# An antibody Fv against a DUF6876 protein

The target, a DUF6876 domain-containing protein from Betaproteobacteria: MTNKASLEIESALRQFTGTEHYYRTNGNLVVTDGVKFLADEAKCYWLLDLYASHLIGVHGEQESFTVLKLTRVGAGAKVVIEDGNGNQLAQQHIEYTDFPLASVTLYGVWDGSMWIVMLTSEY

The starting Fv: VH: QVQLQQSGPRLVRPSQTLSLTCAISGDSISSDHIHWSWIRQSPSRGLEWLGRTRYKDEWYNDYAVSVKSRITVNPDTSRNQFTLQLNSVTPEDTALYYCARMPHPEQNNDFYYWGQGTLVTVSS VL: QSALTQPASVSGSPGQSITISCTGTSSDIGLLRLVTWYQQHPDKAPKVLLYYVSRRPSGVSSRFSGSKSGNTASLTISGLQAEDQADYHCSSLTSHRIVVFGGGTKLTVL

Computed backbone of the complex, before any changes:
Amino acid sequence: MTNKASLEIESALRQFTGTEHYYRTNGNLVVTDGVKFLADEAKCYWLLDLYASHLIGVHGEQESFTVLKLTRVGAGAKVVIEDGNGNQLAQQHIEYTDFPLASVTLYGVWDGSMWIVMLTSEY
Amino acid sequence: QVQLQQSGPRLVRPSQTLSLTCAISGDSISSDHIHWSWIRQSPSRGLEWLGRTRYKDEWYNDYAVSVKSRITVNPDTSRNQFTLQLNSVTPEDTALYYCARMPHPEQNNDFYYWGQGTLVTVSS
Amino acid sequence: QSALTQPASVSGSPGQSITISCTGTSSDIGLLRLVTWYQQHPDKAPKVLLYYVSRRPSGVSSRFSGSKSGNTASLTISGLQAEDQADYHCSSLTSHRIVVFGGGTKLTVL
Repeated sequence: MTNKASLEIESALRQFTGTEHYYRTNGNLVVTDGVKFLADEAKCYWLLDLYASHLIGVHGEQESFTVLKLTRVGAGAKVVIEDGNGNQLAQQHIEYTDFPLASVTLYGVWDGSMWIVMLTSEY
Repeated sequence: QVQLQQSGPRLVRPSQTLSLTCAISGDSISSDHIHWSWIRQSPSRGLEWLGRTRYKDEWYNDYAVSVKSRITVNPDTSRNQFTLQLNSVTPEDTALYYCARMPHPEQNNDFYYWGQGTLVTVSS
Repeated sequence: QSALTQPASVSGSPGQSITISCTGTSSDIGLLRLVTWYQQHPDKAPKVLLYYVSRRPSGVSSRFSGSKSGNTASLTISGLQAEDQADYHCSSLTSHRIVVFGGGTKLTVL
């Protein structure tokens, strides 16, 4: 889905270079303005839930930075979650998705009690 | 290897502008996800973050509230450097000034780099 | 007067564990605030030990660990060594991308 709508979403994502607000989601995550925009426009709250489910097993006092990478593969997607040291923490195949972008990368940062999820441009 | 080399005067008179330069080698000032900051340290105030510049399609700056009315941080891509300008200085601006590079978040062998420090005295 | 409060000094013997606290208001260091710890030896620039509360840069010993609970962040140094004698600083990334520092802690290794 690399049509005009997905190009508009990608262009808008670049405009988020920091955040004014934080938004709590169902997955015990807090997201930035940019991630909220992404979740709303790409209808990808399921991706935030996926991130949250894998972060349950990550102890933030030991690993306070994670990277989620989604790549479209055929009708589905591959999601990989890594630490900041290049080690894979989790991987999940999505068989079918209407996610509109070819790929997306999110950062998860531990604040001492919660995970903050942000766009790479907001870092 | 990344290096930050500072230059600028060590003595500035009150009411003048303090101007320091931080030259970067081994990296580009417009590298994505990199923040370029100025920080100062004095015995009475400890460490004090002053501001930063960063590139994300455009240049974005953030400044500490205490100096926001007097500070400018300017990137210079042609010389691969960034400058600090602090206007209307007083003796309270006497400090050891550092420039610093925040590491890229996805590379664990990317190190924090600091300039060598420049002791600036503001006095008549 | 620093936004974050640290003890002025802490001491310990080689092999012991010590903890340095960093406390402030909820707006300065509470929920969603990201804490960095620095080590500074005399006449040297500060060196980052931990950022994002507990993340260690490459090359920093696993003896350094960090946590945050409520409005207090903690740096713990286990297996104290003579080379750990230094000043230690905390900072917090607050709202609107402002960074604030603690007053610093002098660690003496006995």

The site joins a largely nonpolar patch on the target (F65, Y107, V109 and Y123) to loops carrying T17, G84, N85 and the acidic D111. Antibody residues are always labelled heavy or light, and numbering is sequential along each chain. All structures and binding effects are computed rather than measured, and may be mistaken.

## The light-chain face and neighbouring heavy loops

Round 1 combines light S54G and light R55Q. The serine grazes G60, E61 and S64, while the arginine rests on F65. Predicted affinity falls, and the starting design stays. The glycine makes no lasting contact, and the glutamine leaves F65 to lie against S64 and hydrogen-bond to the E61 backbone. That bond may not repay the lost aromatic contact.

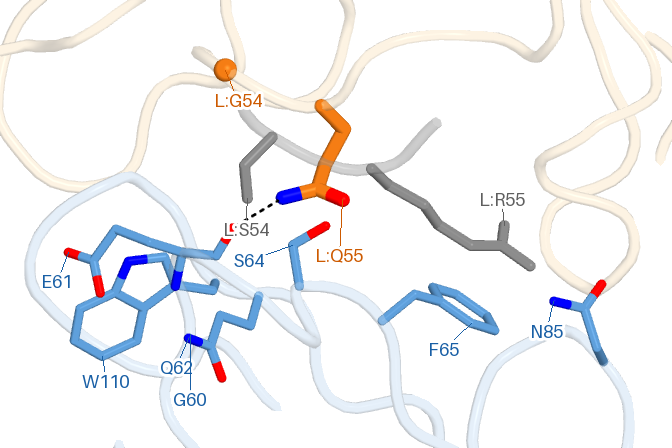
Light R55Q and light S54G near target E61, S64 and F65, with old side chains gray, new ones orange and target residues blue. These views use one predicted model apiece and draw its polar contacts as dashes; the text counts only contacts that most of the models share.

Round 2 makes light L34K and light Y52F. The leucine lies against V109 and D111, and the tyrosine meets F65, V109 and Y123, hydrogen-bonding to the last. Predicted affinity is far lower. The variant cannot be placed reliably, but a charge beside V109 and the missing hydroxyl are both plausible costs.

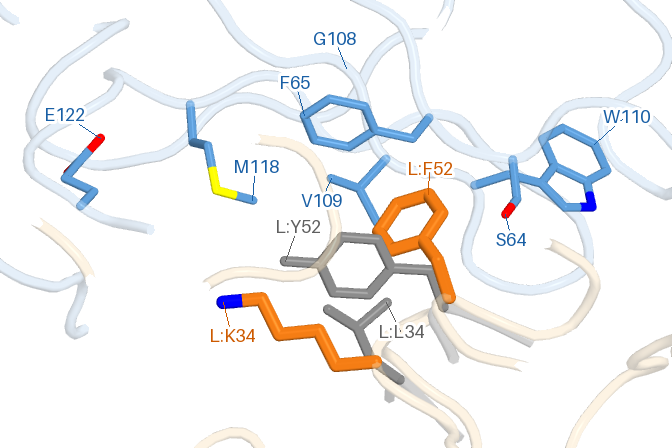
Light Y52F and light L34K, overlaid on the earlier pose, near target F65 and V109.

Round 3 pairs heavy H33M with light L32K. The histidine contacts Y107, T120 and Y123 and hydrogen-bonds to the T120 backbone; the leucine nestles among Y22, V30 and I116. The pair is predicted to be very harmful. Its contacts are uncertain, though methionine probably forfeits the bond and lysine may suit the nonpolar cluster poorly.

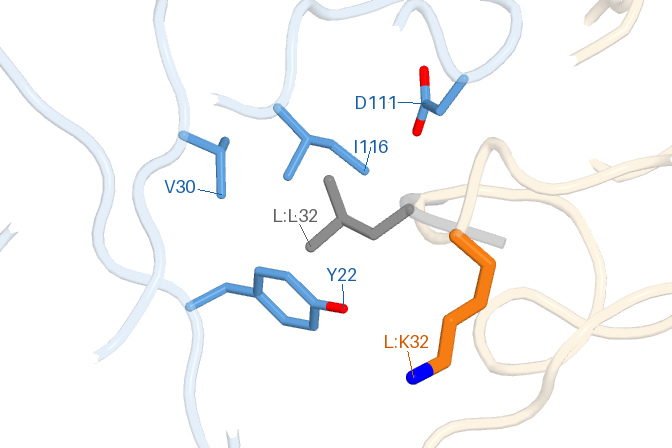
Light L32K, overlaid on the earlier pose, near target Y22, V30 and I116.

Round 4 introduces heavy P105E, heavy N108Y and light L31T. The proline sits against F65, Y107 and Y123, the asparagine meets N85, and the leucine brushes D111 and S113. Predicted affinity falls steeply. No dependable structure emerges, but a carboxylate among three aromatic rings is a likely liability.

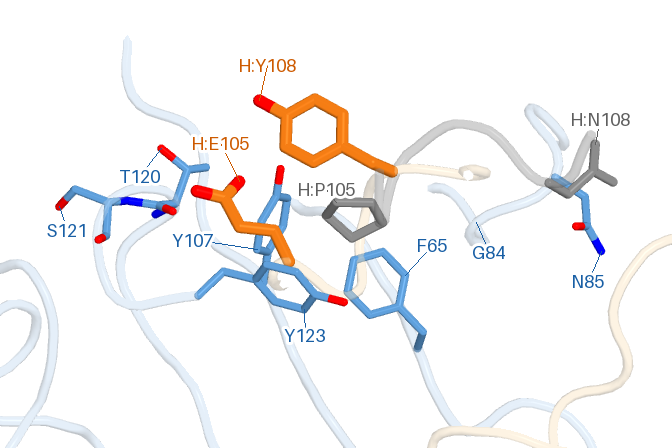
Heavy P105E and heavy N108Y, overlaid on the earlier pose, near target F65, N85, Y107 and Y123.

Round 5 tries light L32R, light R55L and light R97Y, replacing residues that rest on the Y22 cluster, F65 and G18, respectively. Predicted affinity is much lower. The binding geometry is unresolved. As in round 3, a cation replaces leucine at light 32, a possible shared cause that neither round isolates.

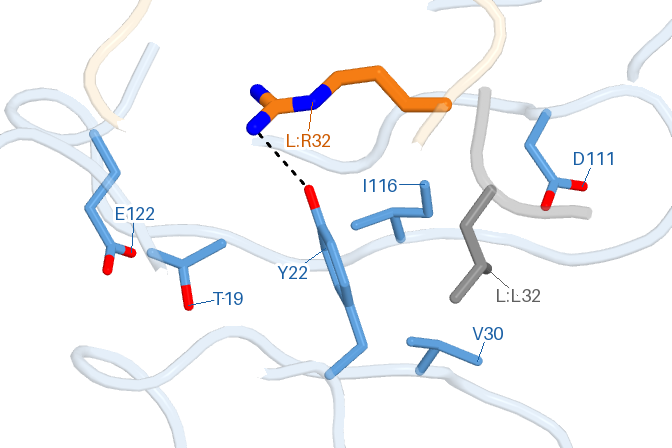
Light L32R near target Y22, V30, D111 and I116.

Round 6 combines heavy P105F, in the aromatic patch, with light R33H and light V53H. The arginine skims D111 and the valine presses against it. These mutations are predicted to be strongly harmful. Their placement is uncertain, but phenylalanine may be too bulky, or the loop may need proline's rigidity.

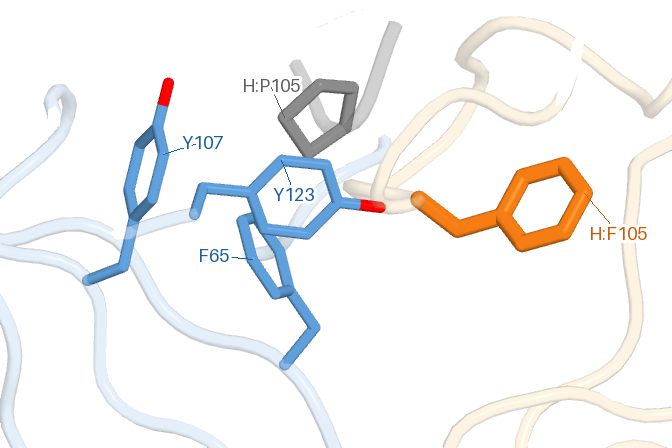
Heavy P105F, overlaid on the earlier pose, near target F65, Y107 and Y123.

Round 7 makes heavy E106Y, light V53L and light S54I. The glutamate lies along Y107 and hydrogen-bonds to it, the valine meets D111, and the serine grazes the E61 loop. Predicted affinity falls sharply. No reliable arrangement is found, though three larger side chains could crowd the interface.

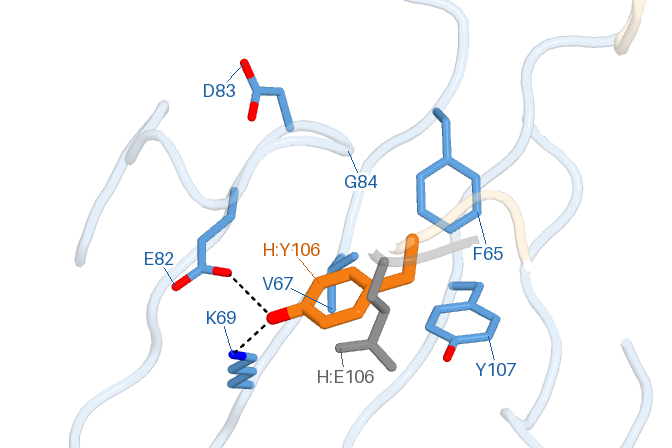
Heavy E106Y near target F65, V67, K69 and Y107.

Round 8 brings light L31S and light R33N. Both original residues only brush D111, and the leucine also skims S113. Predicted affinity is lower, so the start remains the best design so far. The variant's position is unclear, and such faint contacts do not explain the loss.

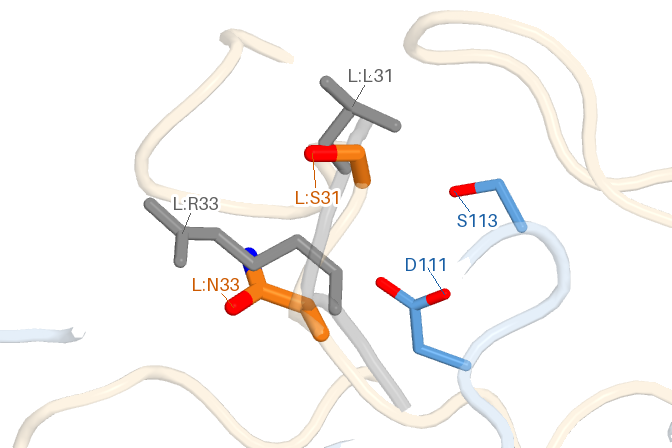
Light L31S and light R33N near target D111 and S113.

## The heavy loops, from T120 to G84

Round 9 pairs heavy H33N with heavy E58R. The histidine bonds to the T120 backbone between Y107 and Y123, whereas the glutamate has no stable partner. Predicted affinity rises, and both mutations are carried forward. The asparagine keeps the hydrogen bond without the ring's packing, and the arginine just reaches Q15. Heavy E106 gains contact with F65 and V67, and the heavy P103 backbone bonds to Y123. A smaller polar residue may let the neighbouring loop settle closer, although the charge reversal could also contribute.

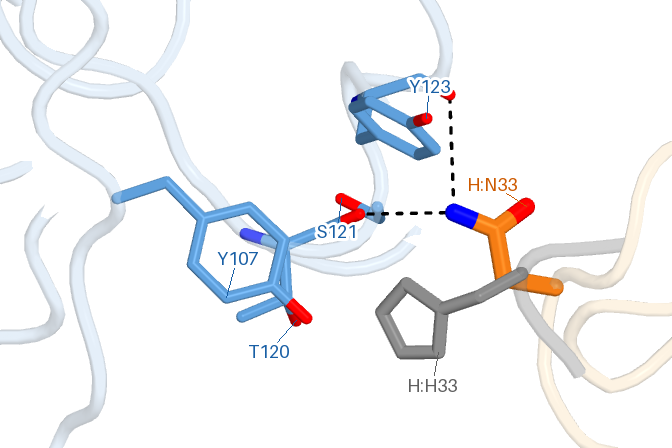
Heavy H33N near target Y107, T120 and Y123.

Round 10 makes heavy P105W, heavy E106L and heavy N108L. The proline touches F65 and Y123, the glutamate spans F65, V67 and its hydrogen-bond partner Y107, and the asparagine grazes N85. Predicted affinity falls far below that of the round 9 design. The new contacts are unknown. Acidic and aromatic replacements for this proline have now all accompanied large losses, suggesting that its compact ring matters.

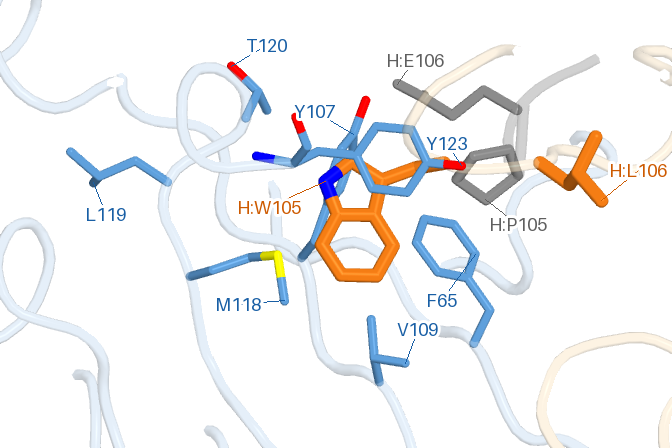
Heavy P105W and heavy E106L, overlaid on the earlier pose, near target F65, Y107 and Y123.

Round 11 combines heavy Y60L, heavy N108Q and light R55K. The tyrosine rests on T17 and the asparagine grazes N85. The arginine now lies against F65, forms a salt bridge with E63 and bonds to the D83 backbone. Predicted affinity is much higher, making this the best design so far.

The leucine keeps the T17 contact, while the lysine merely brushes S64. The glutamine lies against F65 and G84, and its backbone hydrogen-bonds to G84 and N85. Elsewhere, heavy E106 loses F65 but forms a salt bridge with K69, heavy R58 bonds to the R14 backbone, and heavy M102 meets Y123. Backbone bonds from heavy P103 and light Y52 disappear. The longer glutamine may take over space the arginine vacates at F65, but no single mutation can be credited.

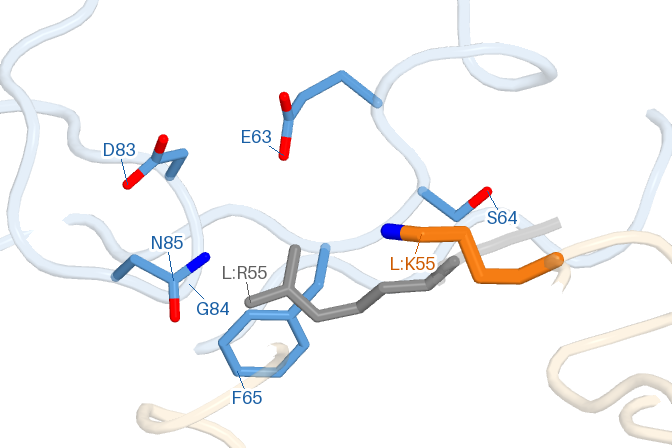
Light R55K near target E63, S64, F65 and D83.

## Around D111 and the terminal Y123

Round 12 tries heavy R58H and light R33E. The heavy arginine bonds to the R14 backbone, and the light one now lies across Y22 and I116 and pairs with D111. The combination is predicted to be harmful and is dropped. The histidine and glutamate only graze R14 and D111, although light S95 gains contacts with T19 and Y22. Exchanging a salt bridge for two neighbouring acids is a likely cost.

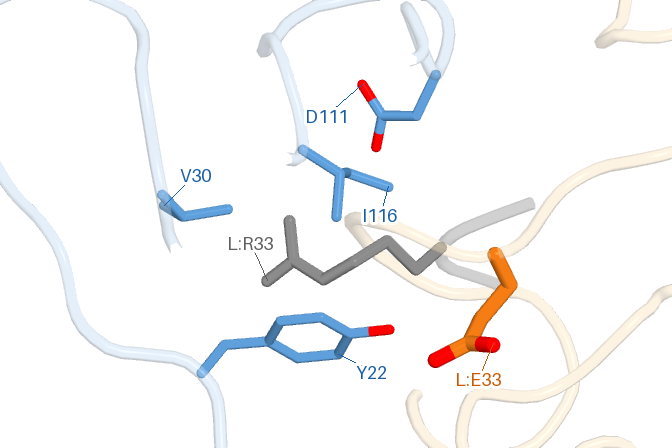
Light R33E near target Y22, D111 and I116.

Round 13 introduces heavy H35F and heavy N109K. The histidine touches Y123 and hydrogen-bonds to its backbone, while the asparagine's backbone bonds to N85. Predicted affinity is far lower. The complex cannot be modelled with confidence, but phenylalanine lacks histidine's hydrogen-bonding nitrogens, which may leave the target's terminus short of a partner.

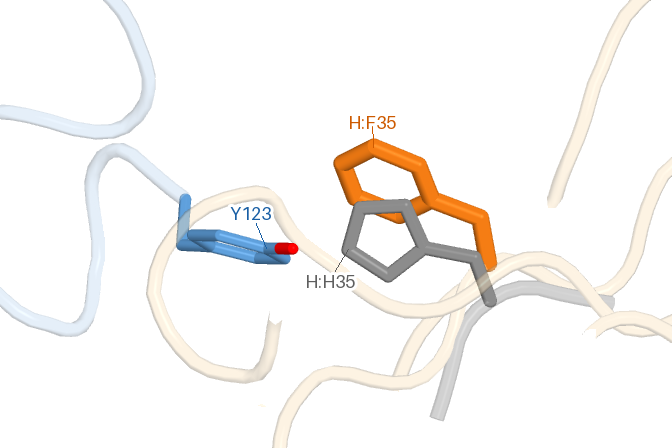
Heavy H35F, overlaid on the earlier pose, beside target Y123.

Round 14 pairs heavy H104G with light R33N. The histidine skims Y107, and the arginine engages Y22, I116 and D111. Predicted affinity falls a long way. The glycine holds no contact, and the asparagine only brushes W110, D111 and G112. Heavy N33, heavy H35 and heavy R54 lose their bonds to the backbones of T120, Y123 and T17, while other contacts form at Y107, S121 and Y123. A lost salt bridge and a looser loop may together shift the whole Fv.

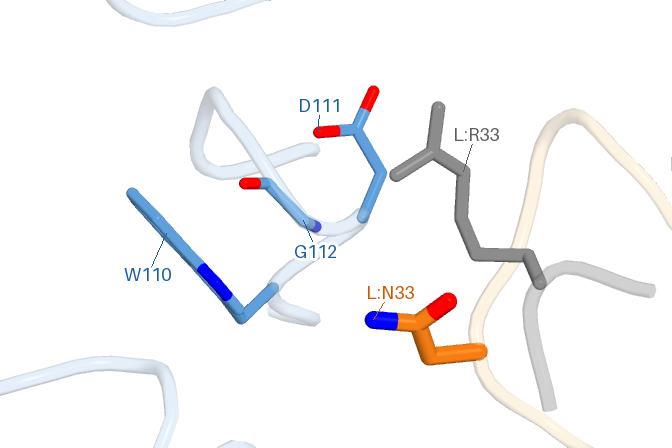
Light R33N near target W110, D111 and G112, with the old binder overlaid on the new pose.

## The interface as a whole

The best design overall comes from round 11, with predicted affinity far higher than at the start. It carries heavy H33N, heavy E58R, heavy Y60L, heavy N108Q and light R55K.

Its sequence: VH: QVQLQQSGPRLVRPSQTLSLTCAISGDSISSDNIHWSWIRQSPSRGLEWLGRTRYKDRWLNDYAVSVKSRITVNPDTSRNQFTLQLNSVTPEDTALYYCARMPHPEQQNDFYYWGQGTLVTVSS VL: QSALTQPASVSGSPGQSITISCTGTSSDIGLLRLVTWYQQHPDKAPKVLLYYVSKRPSGVSSRFSGSKSGNTASLTISGLQAEDQADYHCSSLTSHRIVVFGGGTKLTVL

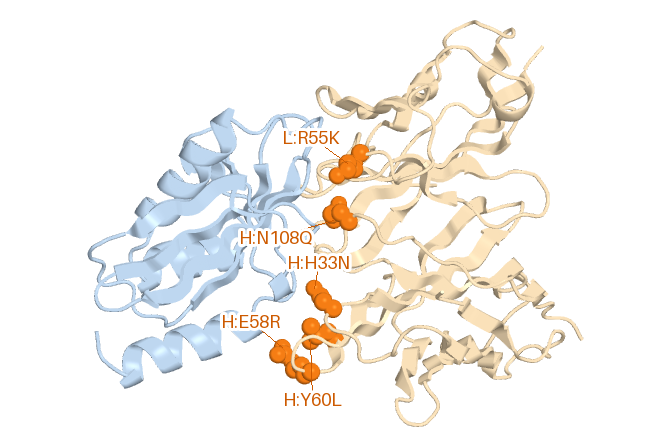
The final complex, with the target pale blue, the binder pale orange and side chains that differ from the start as orange spheres.

Because mutations always come in groups here, each positional preference is an inference. The predictions favor covering the nonpolar patch with compact heavy P105, aromatic light Y52 and aliphatic light L34. Around it they favor polar side chains that bond to the target's backbone: heavy N33, heavy H35, heavy R54 and heavy R58. Heavy Q108 fits against F65 and G84, and complementary charges pair heavy E106 with K69 and light R33 with D111.

The predictions argue against bulk or charge at heavy 105, nonpolar replacements at heavy 33, 35 and 106, cations at light 32 and 34, and giving up the arginine at light 33.